Substitutions in a minibinder against NosL

The surface covered by this binder is mostly loop. One stretch of the target presents phenylalanine, cysteine, methionine and tyrosine side chains, and a second offers exposed backbone, a threonine, a proline and an aspartate. The target is NosL, the nitrous oxide reductase accessory protein, from Rummeliibacillus, and the sequence may represent just one domain. All structures and binding outcomes here are computed, and none has been tested experimentally.

The target sequence: MPENTDCAFCNMVVYQQNVPLGVFSAQAIKKTGKVVYYDDISCLLYDEVKNRETNKKYVRDYKTLNWVQAEKATYVKTSLTSPMDDGYIYFAKEVEAKNYIAKHLGTKIVPFQAVQKESVQKYQ

The 70-residue starting binder: NAAARLRARLERLYDEAVRSGSLKEIKSVLSLFRSFVFSPDFSEAEKDVVREFAAKLLEVAAEIEERERQ

Backbone model:
């Protein structure tokens, strides 16, 4: 990810993987082949609704910080302060998501469809 | 001018939130800043100032949460 990258939807800074806020970042590949970044999954999904697009999209695995396909990730709703305040973190492996929720009261695994619904409702 | 008044207001809100040391208060002020980022009542230049303070406040919250997780 380039330095000084801004979110393609809200223009807030997108944090690099080497700082705590980087866990929330998301990536899409536009139809043109252009790679764009978002401060979290909520901004990515709202940008898709706004533009009437469905793009190849990736989120950061919370444990490794590697990109994982957004539709294949396991999502955890948390009380963490995230860029768009939805509090989602992402896991490549469901077992790691289950380990996380076992250690953090009030967190839960949610389906990707629930993440999509909340994102659309929040940014109408 | 309006941009100078906005910056002063944002600095006061930011400073008060950080001084509180409270994640709850920090999240409340951050929610307010997000509402300004998306408001049609602000110019893009004004929104750039809001984004500056929102990012700073978000970073403070992340630092507090990181310490509590460790």
């Amino acid at each position: 990810m380039p330095e000084n990258t801004d979110c393609a939807f809200c223009n807030m800074v997108v944090y690099q993987q080497n700082v705590p806020l980087g866990v929330f970042s998301a990536q899409a590949i536009k139809k043109t082949g252009k790679v764009v970044y978002y401060d979290d999954i909520s901004c990515l999904l709202y940008d898709e609704v706004k533009n009437r697009e469905t793009n190849k999209k990736y989120v950061r695995d919370y444990k490794t910080l590697n990109w994982v396909q957004a539709e294949k990730a396991t999502y955890v709703k948390t009380s963490l302060t995230s860029p768009m305040d939805d509090g989602y973190i992402y896991f490549a492996k469901e077992v790691e998501a289950k380990n996380y929720i076992a250690k953090h009261l009030g967190t839960k695994i949610v389906p990707f469809q629930a993440v999509q619904k909340e994102s659309v409702q929040k940014y109408q | 001018n309006a941009a100078a008044r906005l910056r002063a207001r944002l600095e006061r809100l930011y400073d008060e939130a950080v001084r509180s040391g409270s994640l709850k208060e920090i999240k409340s002020v951050l929610s307010l800043f997000r509402s300004f980022v998306f408001s049609p009542d602000f110019s893009e230049a004004e929104k750039d100032v809001v984004r500056e303070f929102a990012a700073k406040l978000l970073e403070v919250a992340a630092e507090i949460e990181e310490r509590e997780r460790q």

The binder lays its second and third helices across the target's loops, Phe9 to Tyr15 and Ser79 to Asp85, and reaches the helical Leu21. Its second helix contributes Lys27, Arg34 and Phe38, and its third contributes a face running from Arg51 to Glu65. Each design is built on the best so far, which I call the reference, and is compared with it. Substituted residues are always the binder's.

The first design changes Phe42 to Tyr, in a loop with no persistent target contact, and Glu66 to Leu, on the third helix, where the glutamate grazes target Pro20. The resulting complex is predicted to be tighter than the starting one, and both substitutions are carried forward. Tyr42 stays clear of the target and Leu66 only brushes Pro20. Leucine may be the better neighbor for a proline ring, but the contacts do not explain the gain.

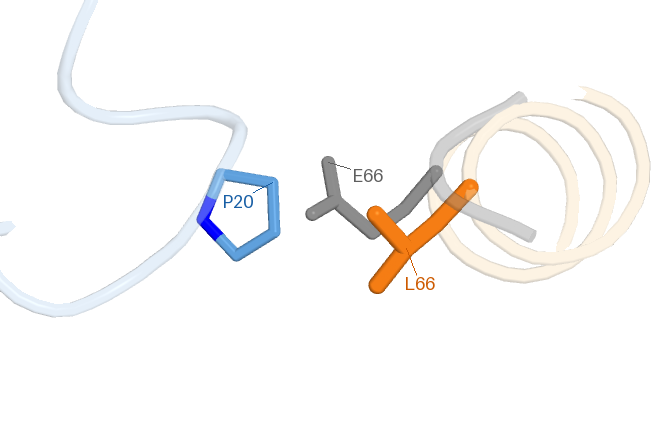
Glu66 to Leu beside target Pro20, with the old side chain in gray, the new one in orange and target residues in blue. Dashes in these pictures mark polar contacts in a single prediction; the text follows the consensus of the predictions, so the two can differ.

Next comes Arg34 to Phe. The arginine hydrogen bonds to the backbone of target Ser82 and Pro83, lies against Met84 and Asp85, and forms a salt bridge with that aspartate. Applied to the reference, the substitution is predicted to disfavor binding. The ring finds target Met12 and Pro83, but it has neither charge nor hydrogen bond donors, and its packing seems a poor exchange for the polar contacts.

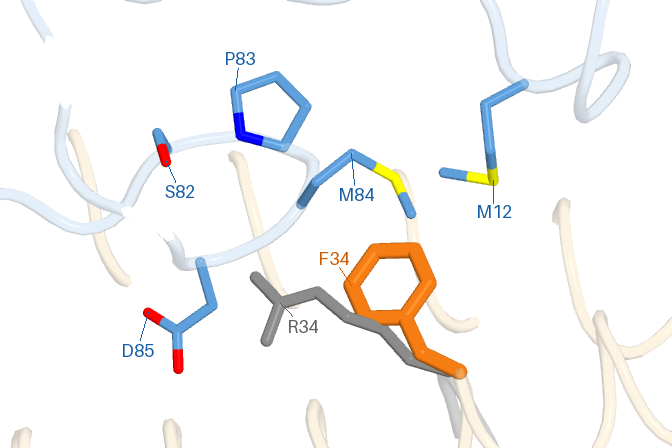
Arg34 to Phe, with target Met12 and Ser82 through Asp85.

Leu58 to Arg alters the middle of the third helix, where the leucine nestles among target Tyr15, Leu21, Thr81 and Pro83. Once it is introduced, the binder is expected to be weaker. Arg58 keeps only Leu21 and Pro83, and although binder Lys27 gains a salt bridge to target Asp85, binder Arg34 loses its backbone hydrogen bonds. A long, charged side chain probably fits badly in this largely nonpolar hollow.

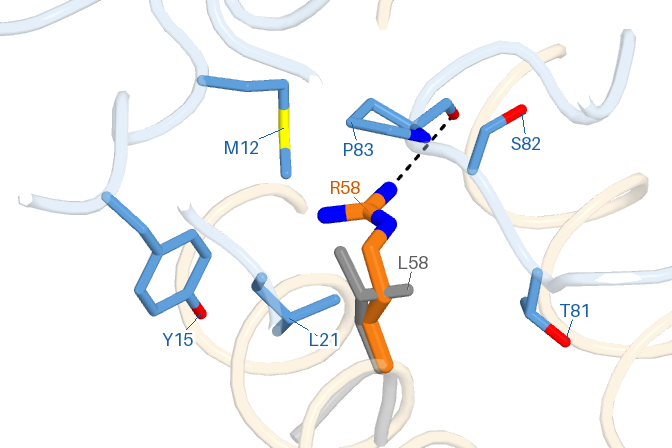
Leu58 to Arg among target Met12, Tyr15, Leu21 and Thr81 through Pro83.

Another design combines Arg34 to Lys, Ala54 to Thr and Glu59 to Arg. Arg34 grips the target's Ser82 to Asp85 stretch, Ala54 touches target Met12, and Glu59 lies against and hydrogen bonds to target Tyr15. The predicted outcome, relative to the reference, is a large loss. Lys34 preserves the polar contacts but leaves Met84, Thr54 still meets Met12, and Arg59 loses the hydrogen bond. Binder Arg51 and Leu58 also shed contacts, suggesting a wider disturbance that cannot be assigned to one substitution.

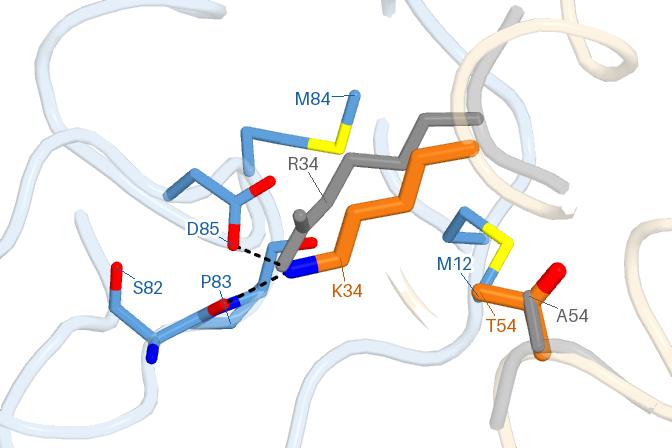
Arg34 to Lys and Ala54 to Thr, with target Met12 and Ser82 through Asp85.

Ser22 to Asp falls in the loop before the second helix, where the serine has no lasting contact with the target. This complex is likely tighter than the reference in the prediction, so Asp22 is kept. The aspartate is equally remote. Binder Leu66 settles onto target Pro20, while binder Ala55 loses its backbone hydrogen bond to target Tyr15 and Leu58 leaves target Thr81. These shifts give no clear explanation, and the effect is presumably indirect.

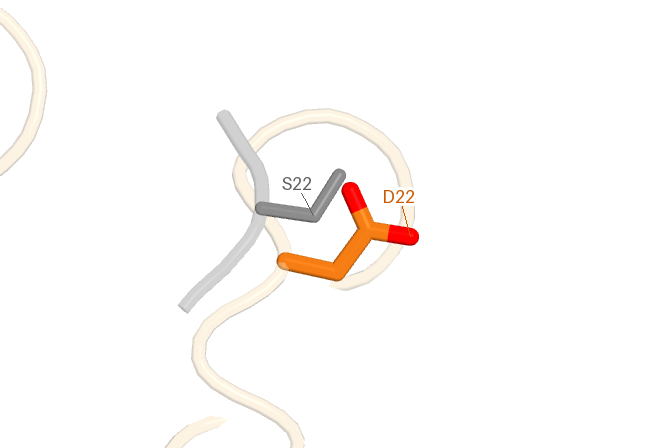
Ser22 to Asp, with no target residue near enough to be drawn.

Arg34 to Thr is then joined by Ala61 to Gln and Leu66 to Val. The arginine runs along target Ser82 to Asp85, the alanine skims target Thr81, and the leucine rests on target Pro20. The set is predicted to disfavor binding strongly, and no reliable docked arrangement emerges. Threonine is probably too short to replace the arginine, though the other substitutions may also contribute.

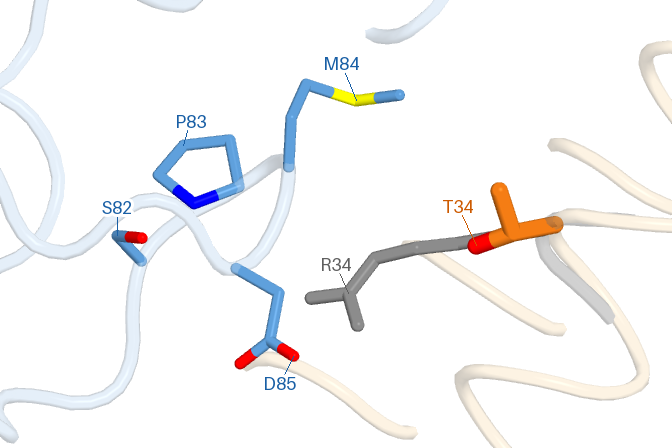
Arg34 to Thr, overlaid on the earlier design's pose, with target Ser82 through Asp85.

The following design carries Arg34 to Phe, Arg51 to His and Glu65 to Pro. Besides Arg34's hold on the second target loop, this involves Arg51, which hydrogen bonds to the backbone of target Cys10 and lies along Asn11 and Met12. Glu65 sits against target Leu80 and Thr81, hydrogen bonding to the threonine's backbone and side chain. The binder becomes much weaker by prediction and cannot be placed with confidence. Phe34 was already unfavorable alone, and proline is likely to distort the helix.

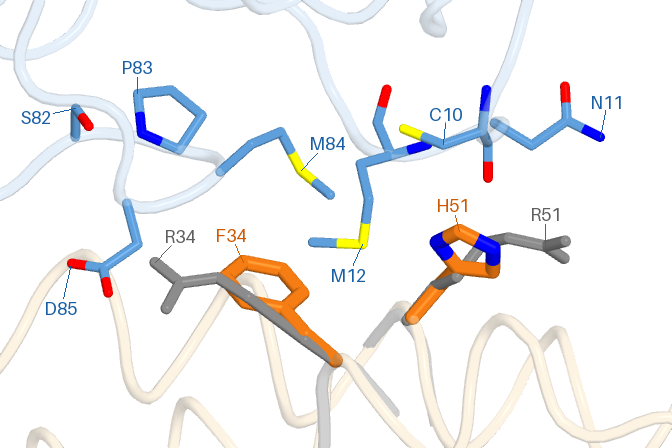
Arg34 to Phe and Arg51 to His, overlaid on the earlier design's pose, with target Cys10 through Met12 and Ser82 through Asp85.

Arg51 to Tyr, Glu59 to Asp and Glu65 to Ser replace the third helix's hydrogen bonding partners for target Cys10, Tyr15 and Thr81, respectively. The computed outcome is a large loss, with the binding mode left uncertain. Aspartate and serine have less reach than glutamate, and tyrosine cannot mimic a guanidinium group, so several attachments may fail together.

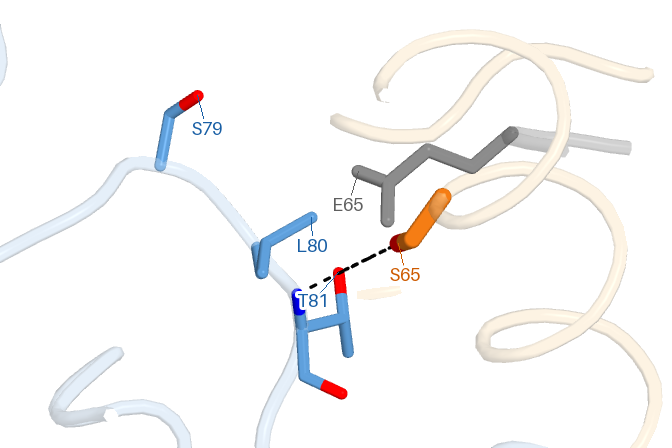
Glu65 to Ser, with target Ser79, Leu80 and Thr81.

Now Phe38 to Tyr accompanies Arg51 to Leu and Ala55 to Val. Phe38 is seated against target Phe9, Cys10, Met84 and Tyr123, Arg51 holds the target Cys10 backbone, and Ala55 lightly contacts target Met12, Val13 and Tyr15. The complex is predicted to be far looser than the reference, and the model settles on no dependable pose. Leucine cannot make Arg51's hydrogen bond, and the added hydroxyl or the bulkier valine might crowd the interface.

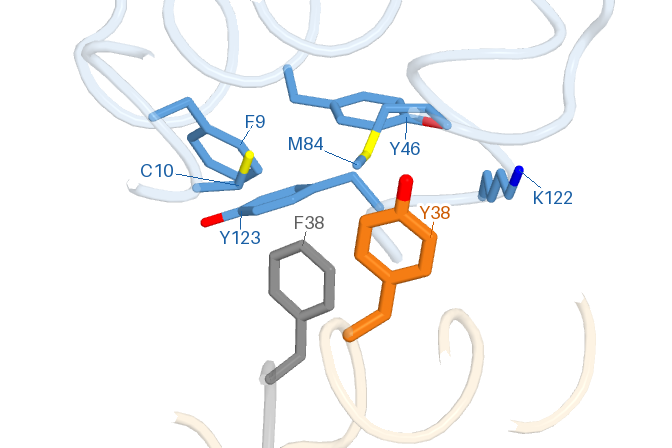
Phe38 to Tyr among target Phe9, Cys10, Tyr46, Met84, Lys122 and Tyr123.

Lys27 to Arg and Glu65 to Asp both preserve charge near target Thr81, which the lysine touches and the glutamate hydrogen bonds. Together they are predicted to disfavor binding. Yet Arg27 adds hydrogen bonds to target Ser79 and Thr81, and Asp65 retains the glutamate's, while losing its packing against Thr81. Other binder residues regain more than they lose, so the contacts explain this result poorly.

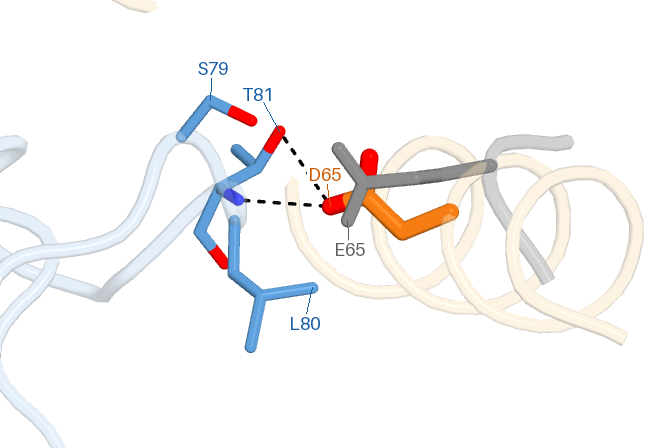
Glu65 to Asp beside target Ser79, Leu80 and Thr81.

Lys27 to Leu, Ala54 to Leu and Glu59 to Leu alter the residues facing target Thr81, Met12 and Tyr15, respectively. The binder is predicted to be neither tighter nor weaker, and the reference stands. Each leucine keeps its packing partner. Leu59 gives up the hydrogen bond but reaches target Leu21, while binder Leu58 withdraws from target Tyr15 and Leu21. These positions appear to tolerate nonpolar side chains, although gains and losses could be canceling.

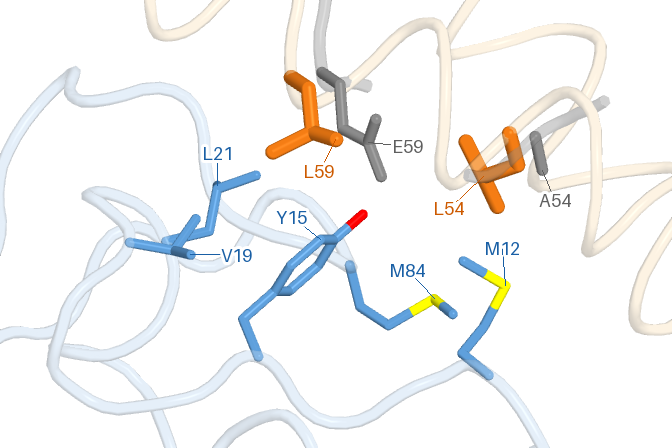
Glu59 to Leu and Ala54 to Leu, with target Met12, Tyr15, Val19, Leu21 and Met84.

Val37 to Gln, Arg51 to His and Arg69 to Ile come next. Val37 lies just within reach of target Cys10 and Met12, Arg51 bonds to the Cys10 backbone, and Arg69 leans on target Leu80. Against the reference, the predicted outcome is a large loss, with no trustworthy placement. Histidine may be too short to reach Cys10, but its effect is not isolated.

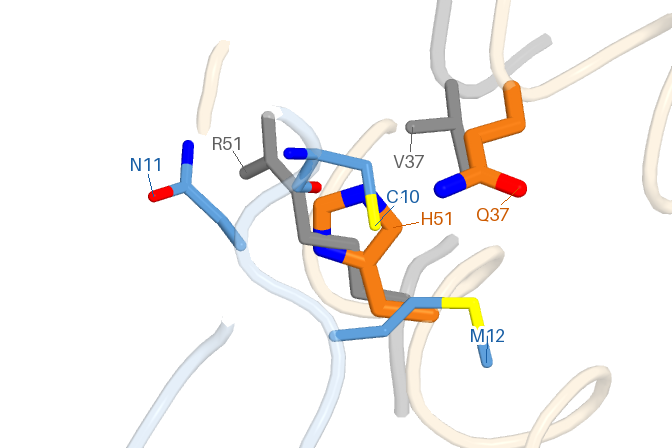
Arg51 to His and Val37 to Gln beside target Cys10, Asn11 and Met12.

Phe38 to Thr and Arg51 to Gln change two residues that both contact target Cys10, one by packing and one by hydrogen bonding. The modelled complex is far looser than the reference. Thr38 retains target Phe9 and Tyr123 but loses Cys10 and Met84, and Gln51 keeps only target Asn11. The smaller side chains apparently release much of the first target loop.

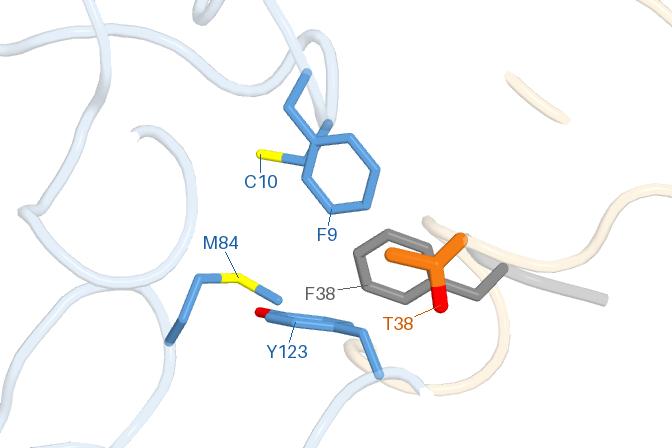
Phe38 to Thr, with target Phe9, Cys10, Met84 and Tyr123.

Another combination is Val18 to Ala, Ala54 to His and Arg69 to Gln. Val18, on the first helix, is away from the interface, Ala54 touches target Met12, and Arg69 rests on target Leu80. These substitutions are predicted to favor binding, and all enter the reference. His54 keeps Met12 and extends to target Pro83, packing against it and hydrogen bonding to its backbone. Ala18 remains remote and Gln69 only grazes Leu80. Binder Arg34 trades its backbone hydrogen bonds for a salt bridge to target Asp85, and Val37 closes onto target Met12. Histidine bridging the two loops is a plausible cause, though it is never tested alone.

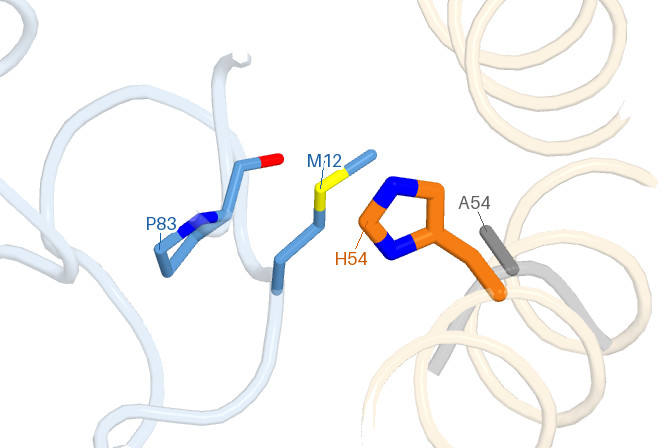
Ala54 to His, with target Met12 and Pro83.

Leu58 to Ile is paired with Glu65 to Lys. The leucine now contacts target Leu21 and Thr81 through Pro83, while the glutamate hydrogen bonds to Thr81. The binder is expected to become much weaker, and its position on the target is unresolved. Lysine cannot accept the glutamate's hydrogen bonds, and isoleucine's branching may fit the hollow poorly.

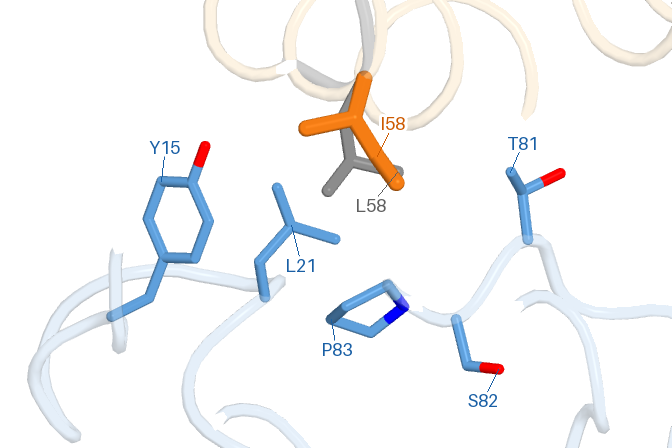
Leu58 to Ile among target Tyr15, Leu21 and Thr81 through Pro83.

Phe38 to Met, Leu66 to Glu and Gln69 to Arg alter the ring seated on target Phe9, Cys10, Met84 and Tyr123, and two residues that skim target Pro20 and Leu80. The predicted outcome is a loss. Met38 keeps only Tyr123, positions 66 and 69 remain marginal, and binder Arg34 ends up near the like charge of target Lys122. Losing the ring's broad face seems the likeliest reason.

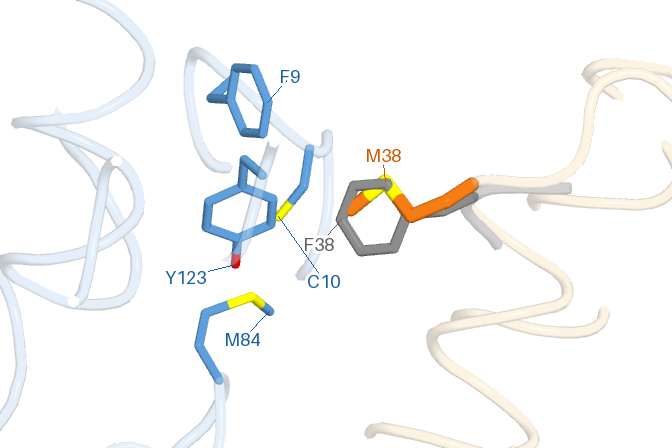
Phe38 to Met, with target Phe9, Cys10, Met84 and Tyr123.

Phe38 to Ile and Leu58 to Met exchange nonpolar residues in the target's Phe9 patch and its Leu21 hollow, respectively. The complex is predicted to be far looser than the reference. Met58 retains all the leucine's partners, whereas Ile38 has no persistent contact, and binder Glu59 lets go of target Tyr15. This points toward position 38, without clearing the methionine.

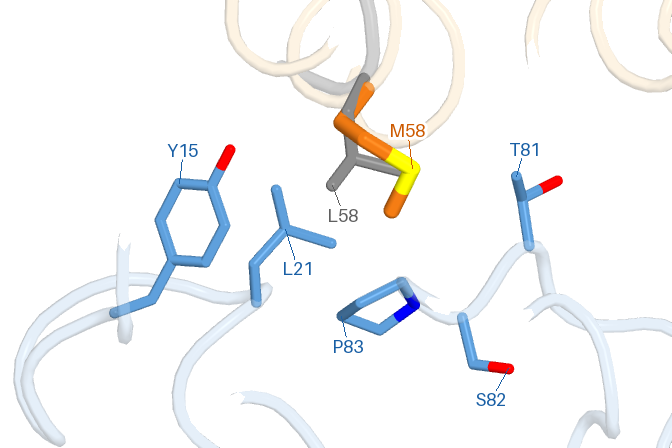
Leu58 to Met among target Tyr15, Leu21 and Thr81 through Pro83.

His54 to Arg, Glu59 to Asp and Glu65 to Met replace the hydrogen bonding partners of target Pro83, Tyr15 and Thr81, respectively. Applied to the reference, they are predicted to disfavor binding strongly, and no convincing pose results. Methionine has glutamate's reach without its carboxylate, which may matter, but the three effects cannot be separated.

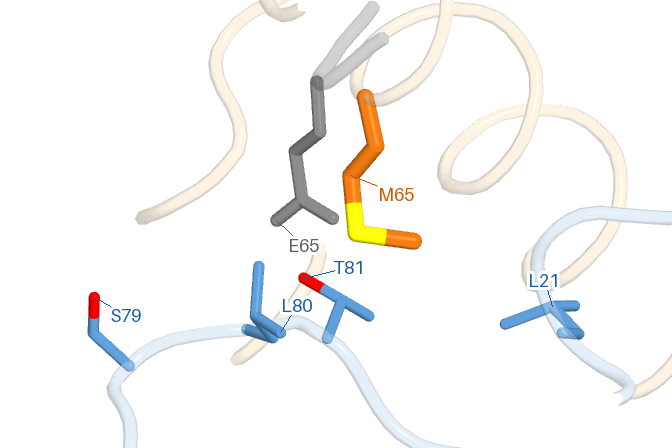
Glu65 to Met, with target Leu21, Ser79, Leu80 and Thr81.

The best design overall therefore carries Val18 to Ala, Ser22 to Asp, Phe42 to Tyr, Ala54 to His, Glu66 to Leu and Arg69 to Gln. It is predicted to bind far better than the starting design, with a confidently modelled interface.

Its sequence: NAAARLRARLERLYDEAARSGDLKEIKSVLSLFRSFVFSPDYSEAEKDVVREFHAKLLEVAAEIELREQQ

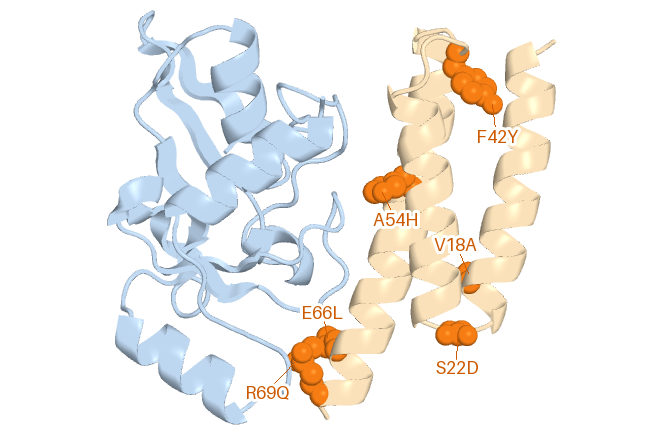
The whole final complex, with the target in pale blue, the binder in pale orange and side chains that differ from the start as orange spheres.

For this target, the predictions favor nonpolar packing flanked by long polar side chains that reach the loops. The most direct evidence supports the binder's Arg34, near target Met84 and Asp85, and its Leu58, between target Leu21 and Pro83. They also favor phenylalanine at 38 against target Phe9 and Met84, arginine at 51 for the target Cys10 backbone, and glutamate at 65 for target Thr81. Every design replacing one of these three fares worse, though always with other substitutions present. Histidine at 54 appears useful for spanning target Met12 and Pro83, while positions 27 and 59 seem to accept leucine. The predictions argue against phenylalanine at 34, positive charge at 58 and loss of the ring at 38, and against shortening or neutralizing the side chains at 51 and 65.